Client: The target is a bacterial ferredoxin subunit of nitrite reductase and ring-hydroxylating dioxygenase: MKTVSVATTSQIKEGELLAVKVENQKVLLTKIDDRIYAVENKCPHLGMPLAKGKVCDRAVTCRWHGASFDLTTGENVKWVDSFVGIPLPEWSHQALSIGKSAQSIKTYPVTTQGDEVSISI

The starting minibinder is: SPDAKRRRDLRIIIRLLRAMLRAMQRVVREGDPDDDDDATDAFLRELISLSRVAVREARKAGSERLARMIEALIREFQELLREHRRKAAARAQ

A model of the two together, with the target as the first chain:
Amino acid sequence: MKTVSVATTSQIKEGELLAVKVENQKVLLTKIDDRIYAVENKCPHLGMPLAKGKVCDRAVTCRWHGASFDLTTGENVKWVDSFVGIPLPEWSHQALSIGKSAQSIKTYPVTTQGDEVSISI
Amino acid sequence: SPDAKRRRDLRIIIRLLRAMLRAMQRVVREGDPDDDDDATDAFLRELISLSRVAVREARKAGSERLARMIEALIREFQELLREHRRKAAARAQ
């Protein structure tokens, strides 16, 4: 495990997502209550990036299938239950891989030194 | 009636599939540093799979018109998947 500088604190706005790439890993940085968190930029459903997801109540929601993840812990808050915000009819479930088990996303320890933000990867 | 509900659900799904076609055209053609080629491939395959199931449901509901609309979308998604794969292969060189 190594610590890598990835951003400055000023680059990361409260409640917004900053996508960075670190050693072939795609990472999301965010600031919540003036603390910086780092999570995997990859929805575990099909692997689509979370960077363009909607942030609400400390969670990011994937834009495609509605899975949501707590940005401070990586824990799954809501699993795939919609298609672009629309509840899915039963006959569509097999086609949309909805039976895949719910998963959480990876988090990375964050340290700050002055305005320098680093993660342990 | 089950057929009427099925047809309503299908019309909603068709609208969503058309919106997804436009969104995925942008992903494939404009690109984004956050995009993942394998994930894009998987999502396009999922949209094709959903569309194929929707064709069967349209025929169960007695609507060849809805089935043909969805089959046209399948062809569009298949073309986009081929385009994506060509671009992804070029990036791998």

Consultant: Every structure and outcome here is a computed prediction, with no laboratory measurement behind it.

Client: In the binder, D9 rests against target P89, and loop residue D35 makes a backbone hydrogen bond to target K26. Does the D9E+D35I variant still hold onto the target as well as before?

Consultant: Yes, and it is predicted to hold even better, so it becomes the parent sequence. E9 keeps P89 and hydrogen-bonds to target W91, while I35 trades the K26 bond for packing against target M48 and P49. Longer reach and added nonpolar contact may outweigh a lost salt bridge to target K52, but neither change can take sole credit.

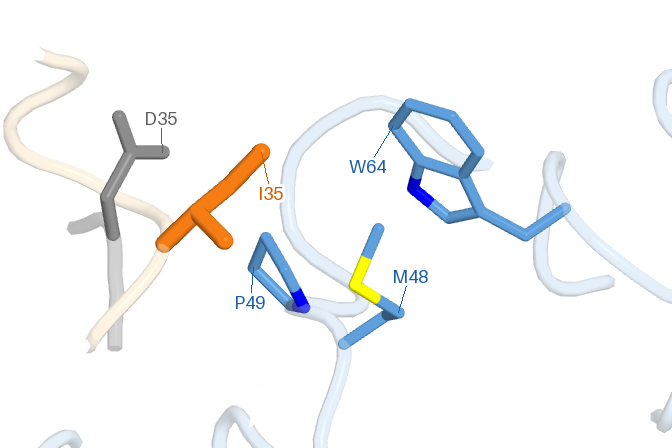
D35I beside target M48, P49 and W64, with the old side chain gray, the new one orange and target residues blue. These views use one predicted model apiece and draw its polar contacts as dashes; the description keeps to bonds found in a majority of the models.

Client: Binder E46 touches target L46, H65, L96 and I98, and hydrogen-bonds to H65. Is E46M predicted to bind more strongly?

Consultant: Yes, it appears to, and the change is kept. Methionine gives up the hydrogen bond but still meets H65, L96 and I98. This largely nonpolar patch probably suits a flexible hydrophobic chain better than a charge.

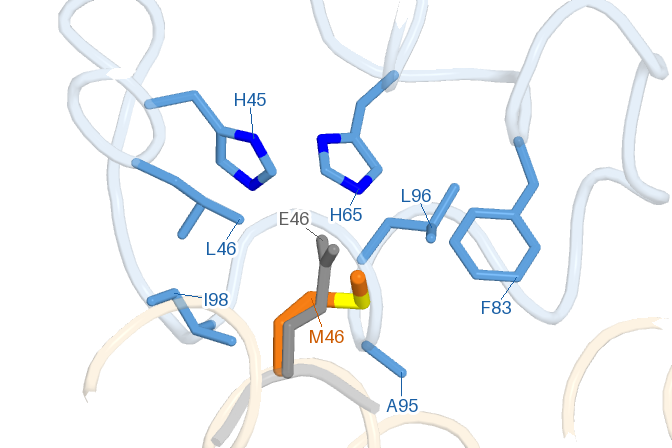
E46M among target L46, H65, L96 and I98.

Client: Binder L50 contacts only target A95. Is it true that L50Y would leave binding unaffected?

Consultant: No, predicted binding rises sharply, and Y50 joins the parent sequence. It reaches target F83, L88, S92, A95 and L96, with a hydrogen bond to S92. The ring seems to fill a hollow that leucine leaves open.

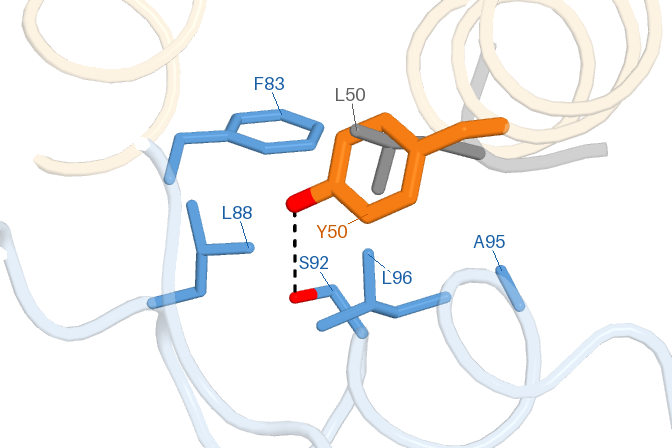
L50Y with target F83, L88, S92, A95 and L96.

Client: A39, in the binder's second helix, sits against target G47. Does A39Y outperform the parent sequence at binding?

Consultant: No, it is predicted to underperform badly, so alanine stays. Tyrosine meets target L46 and M48, but binder D34 loses its hold on target K26 and P49. The bulk may push the neighboring binder loop out of place.

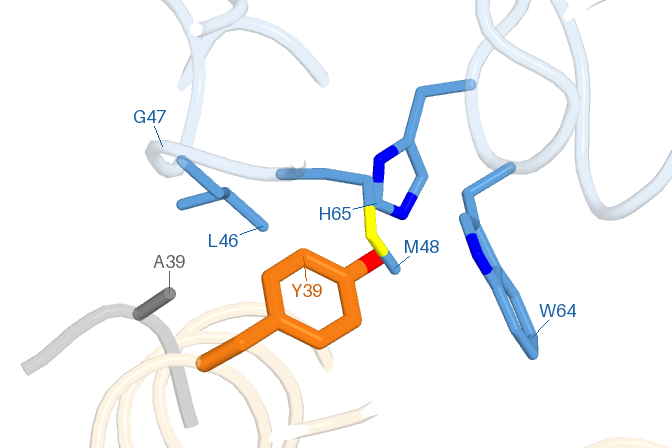
A39Y near target L46, G47 and M48.

Client: I13, in the binder's first helix, lies against target P89 and W91. Does I13F hold on as well as before?

Consultant: No, it is expected to hold far less well, and I13 stays. No reliable bound arrangement emerges, so there are no contacts to interpret. The ring may simply be too large for the site.

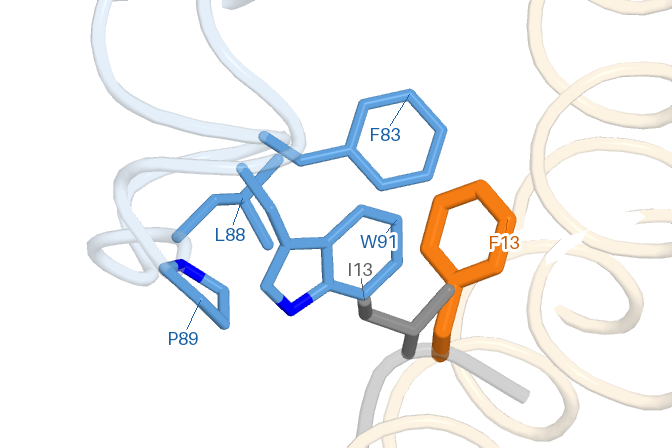
I13F with target F83, L88, P89 and W91.

Client: Binder E9 touches target P89 and hydrogen-bonds to W91. Is E9L predicted to bind more strongly?

Consultant: No, it appears to bind more weakly, so E9 remains. Leucine keeps P89 but cannot make the hydrogen bond, and binder R6 also loses contact with W91. That suggests glutamate's polar tip helps organize this part of the interface.

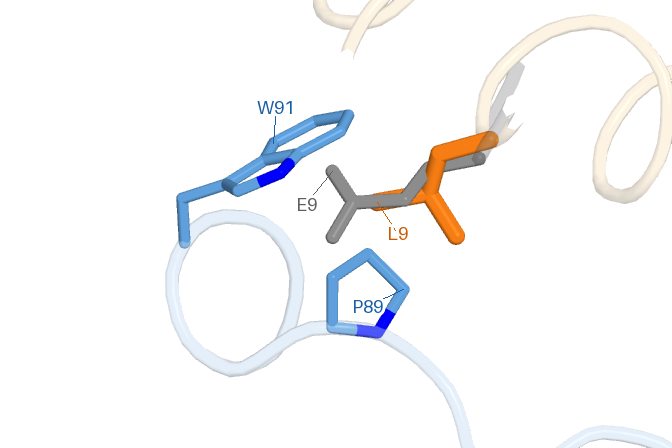
E9L beside target P89 and W91.

Client: Binder F43 nestles among target L46, M48, W64 and H65. Would F43D leave binding unaffected?

Consultant: No, predicted binding rises, and the change is carried forward. Aspartate keeps M48 and hydrogen-bonds to H65, while binder D36 gains a salt bridge to target K26 and binder I35 reaches W64. A polar partner for the histidine seems worth more than the ring's broader packing.

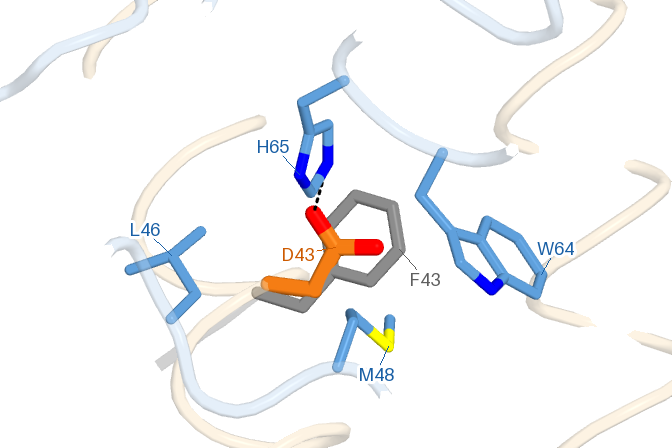
F43D among target L46, M48, W64 and H65.

Client: With D43 in place, binder A39 touches target G47 and M48. Does A39Y outperform this parent sequence?

Consultant: No, it underperforms in the prediction and is set aside. Tyrosine adds target L46, but binder D34 again lets go of target K26 and P49. A smaller neighbor at 43 apparently does not make enough room for it.

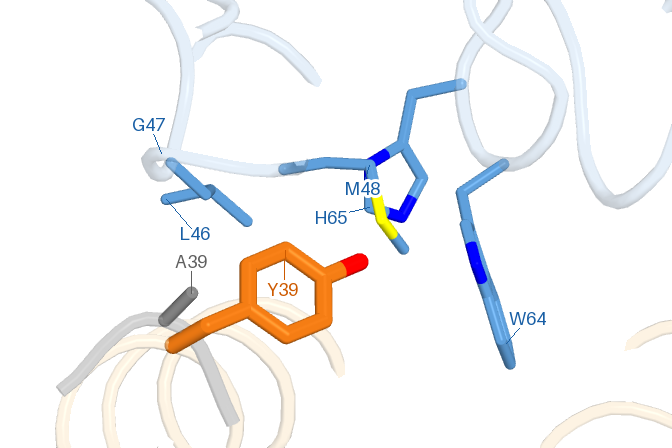
A39Y with target L46, G47, M48, W64 and H65.

Client: Binder M20 touches target F83, while Y50 spans target F83, L88, S92, A95 and L96. Does M20I+Y50Q still hold on as well?

Consultant: No, its predicted hold is far weaker, with no dependable placement on the target, so neither change is kept. Losing the tyrosine ring is a plausible cause, though the branched isoleucine could also contribute.

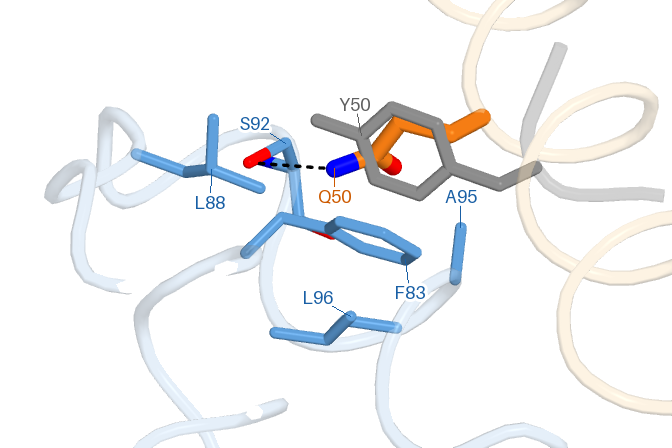
Y50Q with target F83, L88, S92, A95 and L96.

Client: Binder M46 now contacts target L46, H65, F83, L96 and I98. Is M46N predicted to bind more strongly?

Consultant: No, it appears much weaker, and methionine stays. Asparagine hydrogen-bonds to the backbone of L96 but loses H65 and F83. As with glutamate here, a hydrogen bond seems a poor substitute for nonpolar packing.

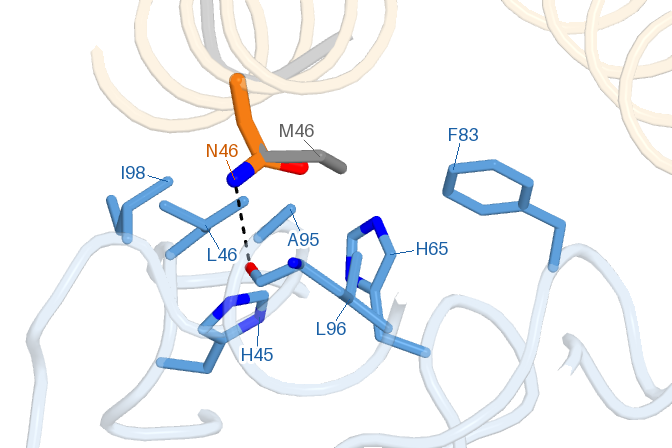
M46N among target L46, H65, F83, L96 and I98.

Client: Binder D43 touches target M48 and hydrogen-bonds to H65. Is it true that D43E would leave binding unaffected?

Consultant: Yes, predicted binding is essentially unaffected, and the parent sequence keeps D43. Glutamate preserves both contacts, although binder D36 loses its salt bridge to target K26. Either acid seems able to partner the histidine.

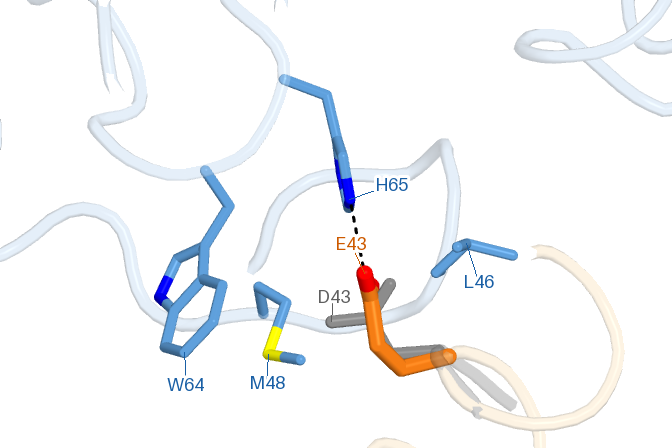
D43E beside target M48 and H65.

Client: Binder R6 leans on target W91, and M46 occupies the patch around target H65, F83 and L96. Does R6F+M46G outperform the parent sequence?

Consultant: No, it is predicted to fall far short, yielding no trustworthy complex, and both changes are dropped. Glycine removes a well-packed side chain and can loosen a helix, but its effect cannot be separated from that of R6F.

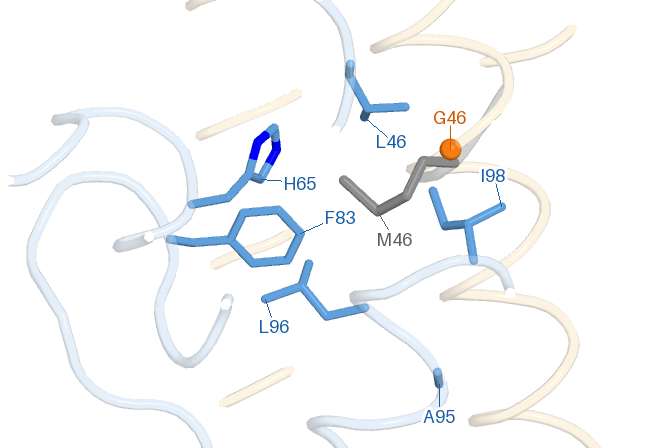
M46G with target L46, H65, F83, L96 and I98.

Client: Binder M20 contacts just target F83. Does M20H hold on as well as before?

Consultant: Yes, just as well by prediction, so M20 stays. Histidine touches target W64, F83 and V84 and hydrogen-bonds to H65. The extra contacts bring no clear gain, perhaps because burying a polar ring has its own cost.

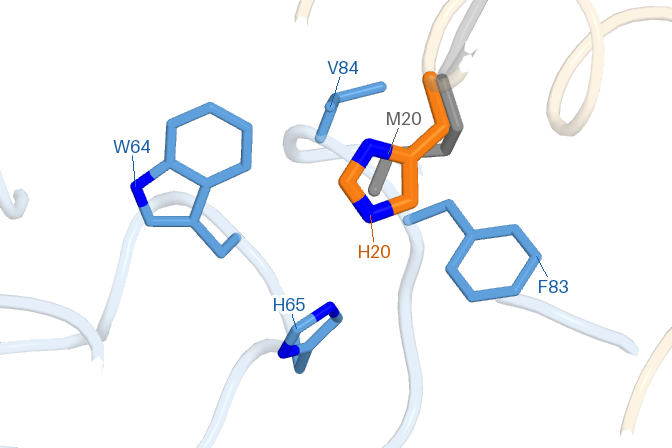
M20H among target W64, H65, F83 and V84.

Client: Binder A39 adjoins target G47 and M48, while D43 touches M48 and hydrogen-bonds to target H65. Is A39K+D43N predicted to bind more strongly?

Consultant: No, it appears far weaker, and neither change is adopted. Lysine keeps alanine's contacts, and asparagine keeps the hydrogen bond but loses M48. The binder's first helix also gives up some packing against target F83 and W64. Crowding at 39, the lost charge at 43, or both could be responsible.

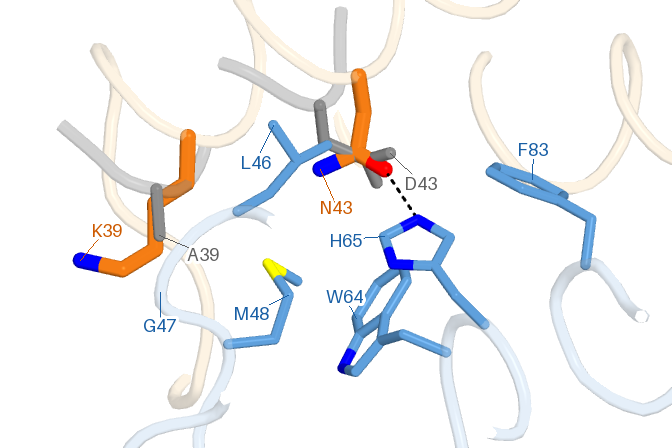
A39K+D43N near target G47, M48, W64, H65 and F83.

Client: Binder R6 lies against target W91. Would R6K leave binding unaffected?

Consultant: Yes, computed binding is essentially the same, and R6 remains. Lysine also rests on W91, suggesting that either long, positively charged side chain can cover the ring.

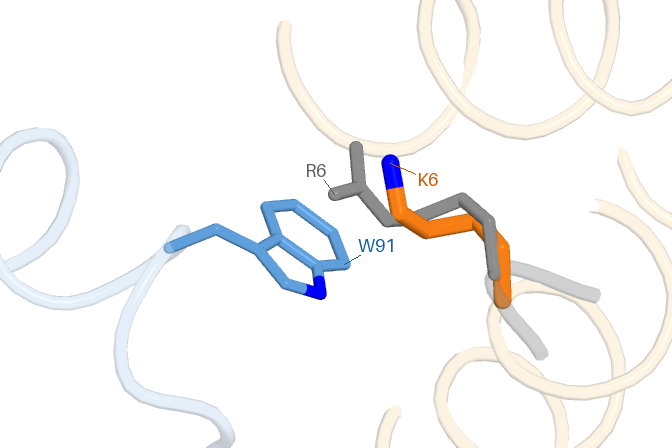
R6K beside target W91.

Client: E76, in the binder's third helix, makes no lasting contact with the target. Does E76M outperform the parent sequence?

Consultant: No, they are predicted to perform alike, so E76 stays. Methionine finds no consistent partner either, probably because the position lies away from the interface.

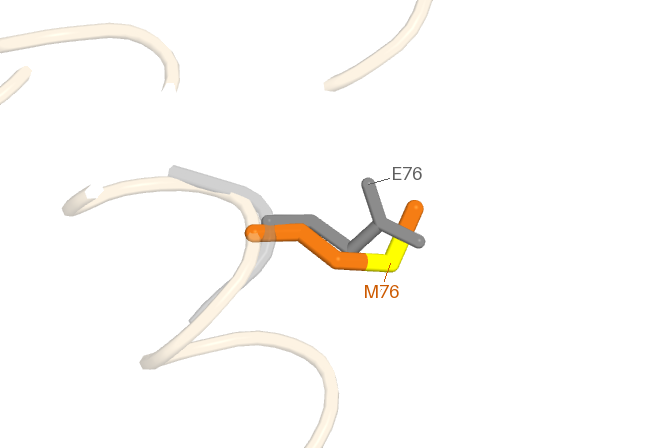
E76M, with no target residue near enough to be drawn.

Client: Which design comes out best overall?

Consultant: The one carrying D9E+D35I+F43D+E46M+L50Y, which has a confidently modelled interface and is predicted to bind far better than the start: SPDAKRRRELRIIIRLLRAMLRAMQRVVREGDPDIDDDATDADLRMLISYSRVAVREARKAGSERLARMIEALIREFQELLREHRRKAAARAQ

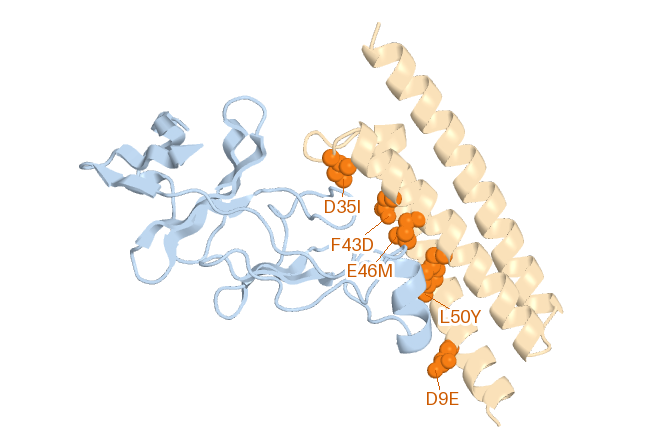
The final complex, with the target pale blue, the binder pale orange and side chains that differ from the start as orange spheres.

Client: What does this target want from a binder?

Consultant: The predictions favor filling the nonpolar surface around target F83 and L96, with tyrosine at binder position 50 and methionine at 46. Beside it, they favor an acid at 43 to hydrogen-bond with target H65. Around target P89 and W91, they favor glutamate at binder position 9, isoleucine at 13, and arginine or lysine at 6. Isoleucine at 35 appears to suit target M48 and P49, though its support comes from a paired change.

They disfavor bulky aromatic rings at 13 and 39, polar side chains at 46, and giving up the hydrogen bond at 9. Added contacts alone do not ensure better predicted binding: each side chain needs to match the room and polarity of its site.